# Side-chain swaps in a nanobody against a Pyrobaculum HEPN domain-containing protein

The target is a HEPN domain-containing protein from Pyrobaculum sp.

Target sequence: MSCREILWKIKTLCRISCTAAQLTALLNAATAACDCPDLRQYRDYYTEAEPRQDIYTHPDAAHGLMAEVERCIQAPS

Starting nanobody, numbered sequentially along the chain: QVQLVESGGGLVQAGGSLRLSCAASGFTSSRYVMGWYRQAPGKEREFVAAILVSDGRTYYADSVKGRFTISRDNAKNTVYLQMNSLKPEDTAVYYCAVHDISSDNVDDWYSYWGQGTQVTVSS

All structures and binding outcomes described here are computed predictions, not measurements.

## Candidate 1: S102L

The swap S102L, in the binder's CDR3, leaves predicted binding about where it was. A small hydroxyl side chain becomes a larger hydrophobic one, but neither version docks reliably, so there are no contacts to compare. The starting design remains the parent, meaning the best design so far, on which the next candidate is built.

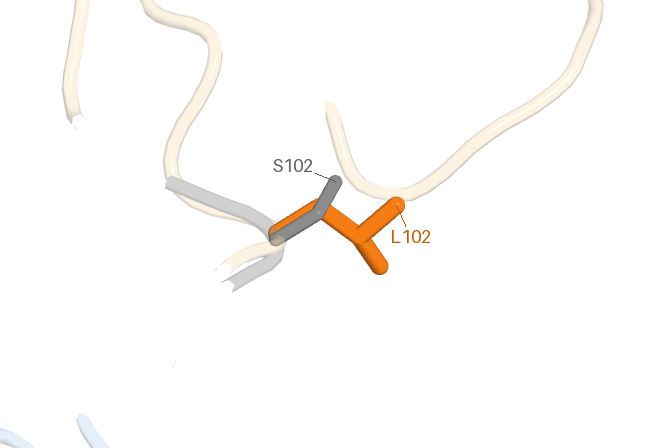
S102L, with the old side chain in gray and the new one in orange; target residues, blue in the close-ups, are too distant to be drawn here. Dashes in these pictures mark polar contacts in a single prediction; the text follows the consensus of the predictions, so the two can differ.

## Candidate 2: L52F and H99I

Together, L52F in CDR2 and H99I in CDR3 are predicted to weaken binding. The first puts an aromatic ring in place of leucine, and the second trades a polar ring for a branched hydrocarbon. The binder's placement is still uncertain, and the loss cannot be assigned to either swap. Both are dropped.

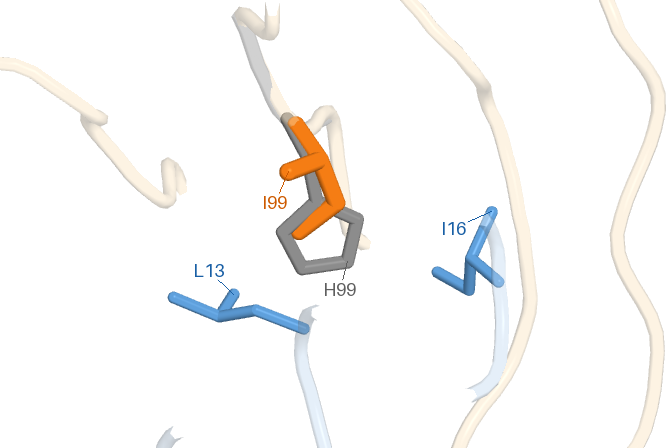
H99I beside target residues L13 and I16, with the old binder laid onto the new pose.

## Candidate 3: Y59F

With Y59F in CDR2, the candidate comes out level with the parent in the prediction. The ring stays and only its hydroxyl goes. Without a settled binding mode, this says little about whether the hydroxyl could be useful in a formed interface. Tyrosine stays.

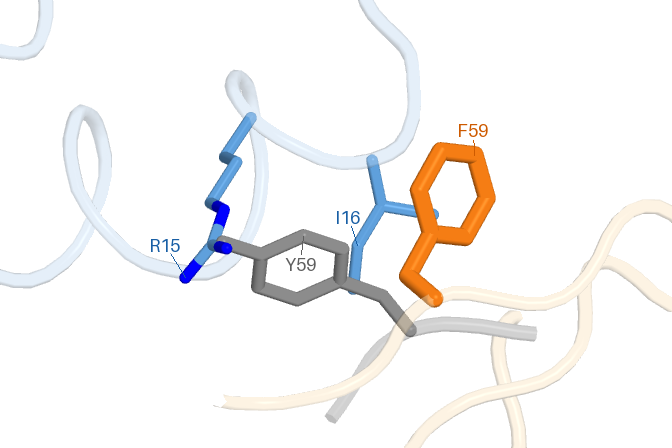
Y59F with target residues R15 and I16.

## Candidate 4: H99L, I101L, S103G and S111D

Reworking CDR3 with H99L, I101L, S103G and S111D is expected to reduce affinity. The set removes a polar ring, moves a side-chain branch, loosens the backbone and adds a negative charge. No trustworthy complex emerges to show which of these matters, and none is kept.

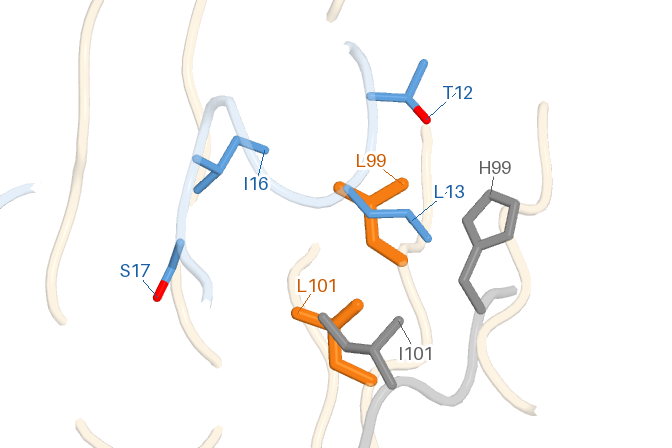
I101L and H99L with target residues T12, L13, I16 and S17.

## Candidate 5: I101W

I101W, also in CDR3, comes out behind in the prediction. Tryptophan offers much more surface to bury than isoleucine, but it needs room. The docking remains unresolved, so a poor fit is only a guess. The parent keeps I101.

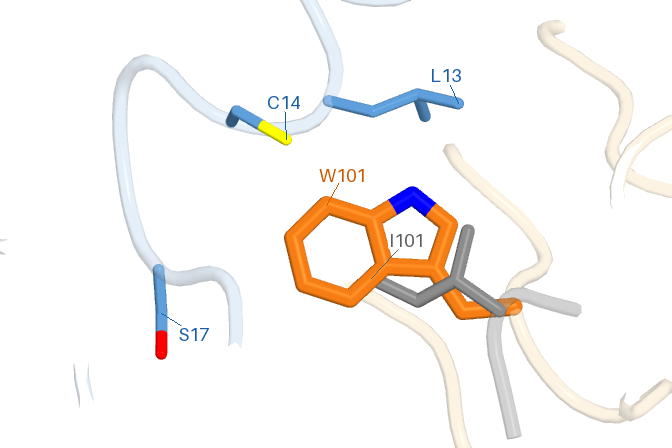
I101W near L13, C14 and S17 of the target.

## Candidate 6: V33N

In CDR1, V33N is predicted to weaken binding. A small hydrophobic side chain becomes an amide, which is costly to bury without hydrogen-bond partners. That may mean the position needs to be nonpolar, though neither model is firm enough to show it. Valine is retained.

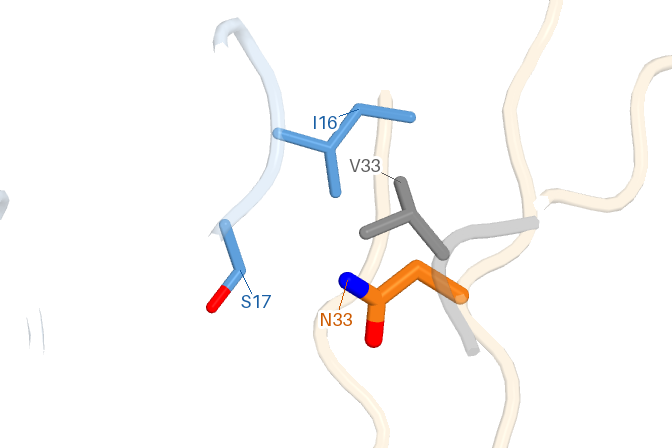
V33N with target residues I16 and S17, the old binder superimposed on the new pose.

## Candidate 7: Y59N

Y59N makes no appreciable difference to expected affinity. This time the CDR2 position loses its whole ring. While the binder lacks a definite place on the target, tyrosine, phenylalanine and asparagine fare alike here, and the parent is unchanged.

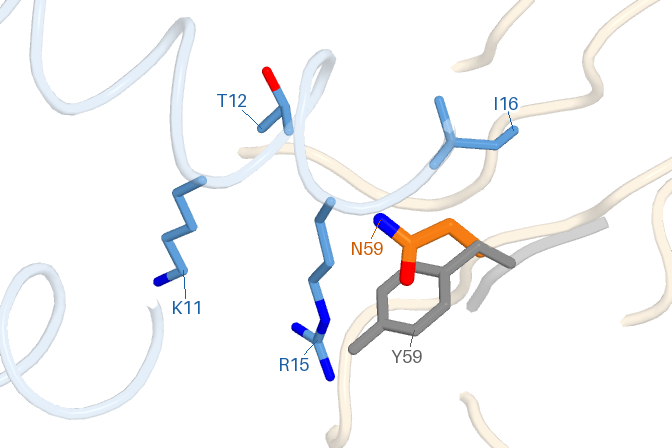
Y59N alongside target residues K11, T12, R15 and I16.

## Candidate 8: H99L

On its own, H99L falls behind the parent in the prediction and is discarded. This CDR3 swap could therefore account for some of the loss in candidate 4, although that does not clear the other swaps made there. There are no dependable contacts to explain why leucine does worse than histidine.

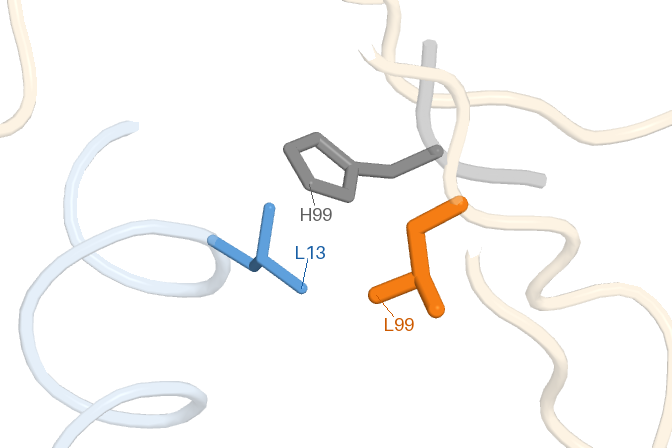
H99L next to the target's L13.

## Candidate 9: A50G

Predicted binding is essentially unchanged by A50G in CDR2. Glycine removes a methyl group and allows the backbone more freedom, but the nanobody still finds no convincing orientation. Alanine stays in the parent.

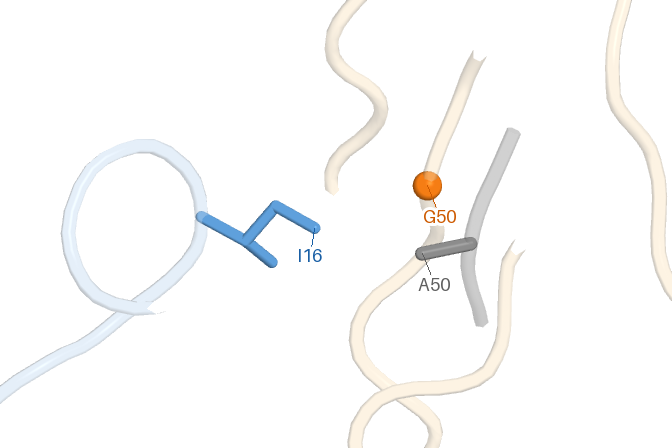
A50G and the target's I16.

## Candidate 10: L52A

L52A in CDR2 is predicted to strengthen binding greatly. With leucine there was no well-defined complex. With alanine there is one, and the methyl group of A52 rests against I16, a helical residue of the target.

The likely explanation is steric. Leucine and isoleucine are chemically compatible, but a long side chain at 52 may hold the binder off the helix, whereas alanine keeps a hydrophobic contact and lets the surrounding surface close in. This candidate becomes the parent.

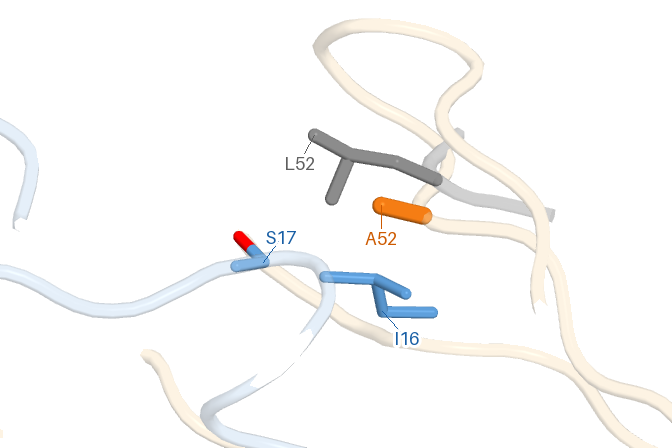
L52A with target residues I16 and S17.

## Candidate 11: H99F

Made on the new parent, H99F is expected to reduce affinity. Histidine at this CDR3 position lies against W8 and L13 on the target helix, and phenylalanine meets the same residues. A more hydrophobic ring might seem well suited to those partners, so the contacts do not explain the loss. The swap is not taken forward.

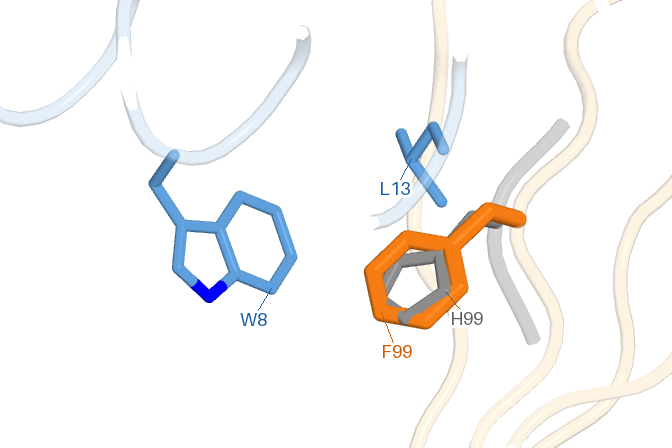
H99F beside W8 and L13 of the target.

## Candidate 12: T58D and H99N

The pairing of T58D in CDR2 with H99N in CDR3 comes out ahead in the prediction. Position 58 only grazes the target's I16, before and after. At 99, the smaller asparagine keeps the contact with target L13 and gives up the one with W8.

The interface also shifts elsewhere. Binder W109 gains packing against target C18, while binder Y37 and Y59 lose theirs against W8 and T12, respectively. A smaller residue at 99 may let CDR3 settle differently, but this comparison alone cannot divide the credit. Both swaps enter the parent.

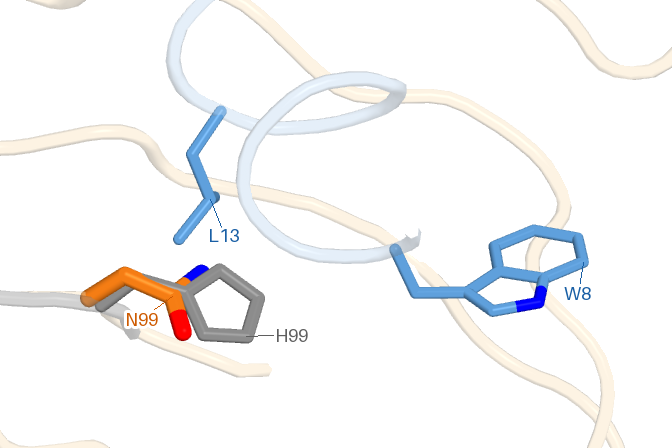
H99N with target residues W8 and L13.

## Candidate 13: D104R

Reversing a CDR3 charge with D104R is predicted to weaken binding. The aspartate makes only glancing contact with target T19 and Q22, whereas the longer arginine brings its positive charge close to the target's R52. Repulsion between them is the plausible cause, and D104 is kept.

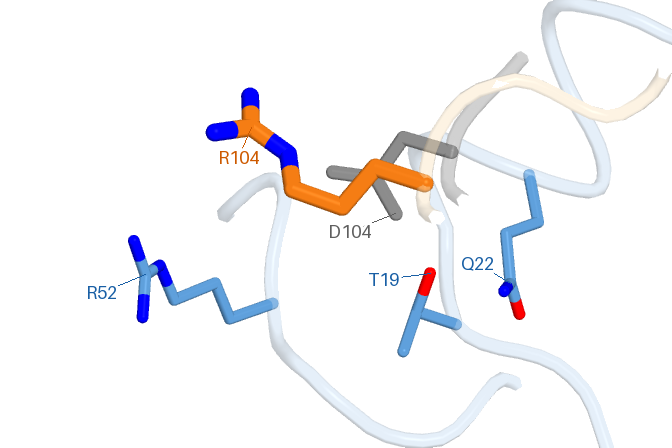
D104R with T19, Q22 and R52 of the target.

## Candidate 14: D58S

D58S neither raises nor lowers expected affinity to any clear degree. Serine, like aspartate, just brushes the target's I16. The negative charge at this CDR2 position therefore seems to contribute little, and the parent stays as it is.

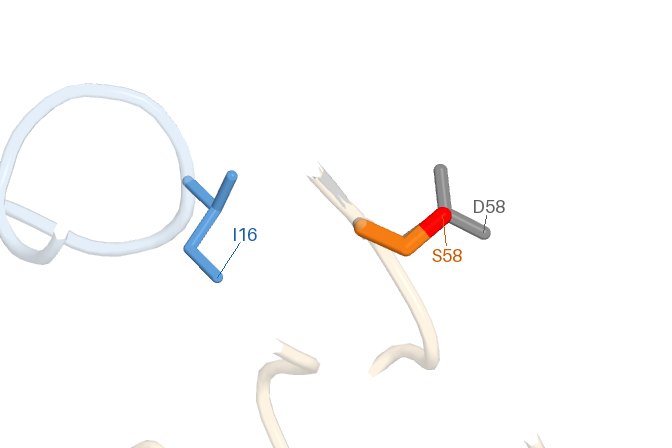
D58S near target residue I16.

## Candidate 15: A52I

A52I comes out far behind in the prediction. Alanine sat against the target's I16, and with isoleucine in its place the complex is no longer reliably defined. This supports the steric reading of candidate 10: CDR2 seems to have room here for a methyl group but not for either leucine or its isomer. A52 stays.

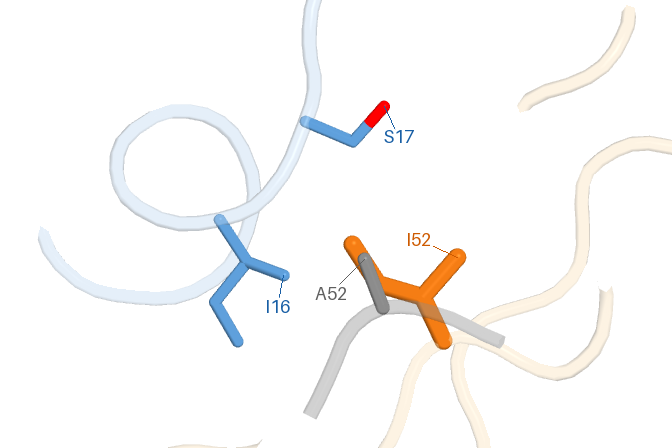
A52I beside target residues I16 and S17.

## Candidate 16: D58T

Restoring the original threonine with D58T is expected to enhance affinity, and the result becomes the parent. Residue 58 itself still only skims target I16, but its CDR2 neighbors change. Binder Y59 gains a hydrogen bond to target R15, while binder R57 loses one to the backbone of I16.

Since serine did no better than aspartate, a hydroxyl or the loss of charge is not enough. Threonine's beta branch may instead help shape the local backbone. This design also differs from candidate 10 only by H99N, which identifies that swap as the useful part of candidate 12.

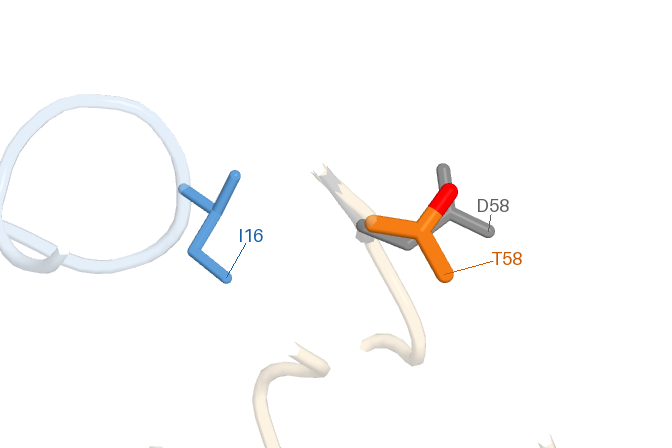
D58T with the target's I16.

## Candidate 17: A52L and N99D

Combining A52L in CDR2 with N99D in CDR3 is predicted to weaken binding severely. In the parent, A52 contacts target I16 and N99 contacts L13, but the candidate has no dependable docking at all. Leucine at 52 is the obvious suspect, given its history. A charge beside the hydrophobic L13 could also be costly, and the two effects are not separated. Neither swap is kept.

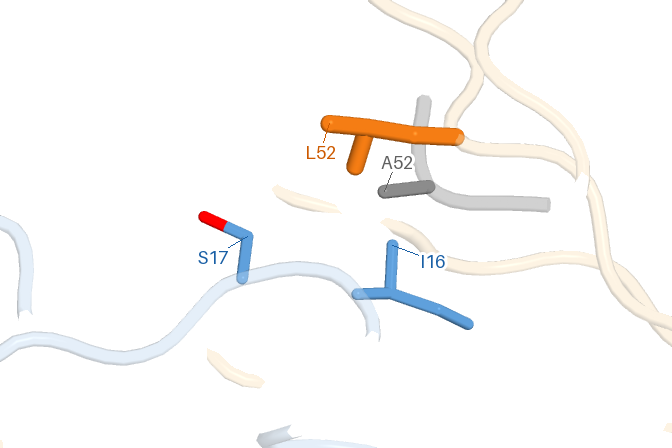
A52L with I16 and S17 of the target.

## Candidate 18: S103T

The CDR3 swap S103T roughly ties with the parent in the prediction. Residue 103 hydrogen-bonds to target Q22 through its backbone, which threonine does as readily as serine. Elsewhere, binder R31 loses its hydrogen bond to the backbone of target S17, and binder E44 loses its salt bridge with target R4, at no evident net cost. Serine is retained.

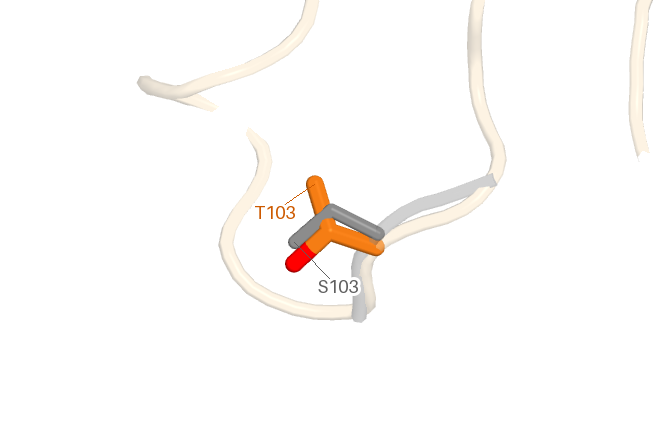
S103T, with no target residue near enough to be drawn.

## Candidate 19: R31T, A50V, N99F and D107E

As a group, R31T, A50V, N99F and D107E are predicted to strengthen binding, and all are carried forward. In CDR1, R31 had hydrogen bonds to target S17, including its backbone, while the shorter threonine makes no lasting contact. In CDR2, valine at 50 packs against target I16, where alanine only brushed T12 and I16. In CDR3, F99 keeps the contact with target L13, and E107 is as marginal to target M1 as the aspartate was.

Beyond the swapped positions, binder Y59 regains packing against target T12, while the salt bridge from binder E44 to R4 and the contact from binder W109 to C18 disappear. Fuller packing around I16 is an attractive explanation, but no candidate isolates A50V. Nor can F99 take the credit: it did worse than histidine in candidate 11, and may either suit these new surroundings or be carried by the other swaps.

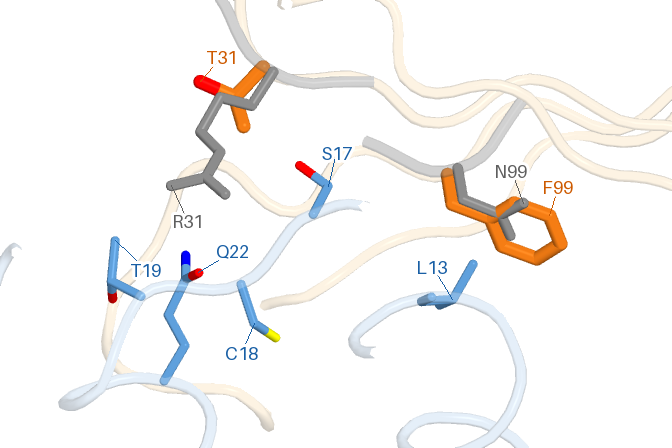
R31T and N99F with target residues L13, S17, C18, T19 and Q22.

## The resulting design

Candidate 19 is the best design overall, far ahead of the start in predicted binding and with a confidently modelled interface. Its net changes are R31T, A50V, L52A, H99F and D107E.

Final sequence: QVQLVESGGGLVQAGGSLRLSCAASGFTSSTYVMGWYRQAPGKEREFVAVIAVSDGRTYYADSVKGRFTISRDNAKNTVYLQMNSLKPEDTAVYYCAVFDISSDNVEDWYSYWGQGTQVTVSS

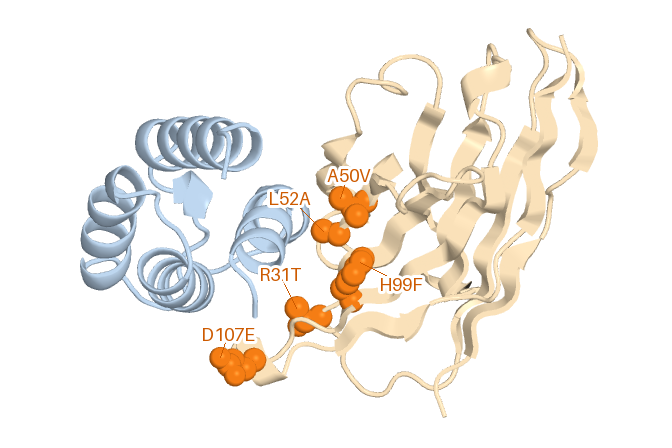
The whole final complex, with the target in pale blue, the binder in pale orange and the side chains that differ from the start as orange spheres.

## What this target wants from a binder

The predictions favor a close, largely hydrophobic fit along the target helix that carries W8, T12, L13 and I16. Binder V33, V50, A52 and R57 gather around I16, with V33 also reaching L13. The clearest preference is for a small side chain at 52, where alanine far outperforms leucine and isoleucine. Valine is favored over asparagine at 33, and threonine over aspartate or serine at 58, despite that position's slight contact.

Aromatic binder residues cover more of the helix: framework F47 lies on W8 and T12, Y59 on K11, T12 and R15, and F99 on L13. Position 99 follows no simple hydrophobic rule. Asparagine improves on histidine, leucine and phenylalanine lose as single swaps, and phenylalanine comes out ahead only in company.

CDR3 extends the modelled interface to a second helical stretch of the target. Binder V106 meets Q22, A25 and L26, and W109 spans L13, Q22 and L26, which suggests keeping both hydrophobic, although neither was varied. Binder I101 rests on S17 and is favored over tryptophan. The backbones of residues 101 and 103 hydrogen-bond to Q22, and serine or threonine serves at 103.

Charge needs attention near the target's loop residues R52 and D54. Binder R57 forms a salt bridge with D54, while binder D55 sits close to that same acid, a possible repulsion that remains untested. The predictions argue against arginine at 104 near the target's R52, against adding hydrophobic bulk indiscriminately to CDR3, and most strongly against a bulky side chain at binder position 52.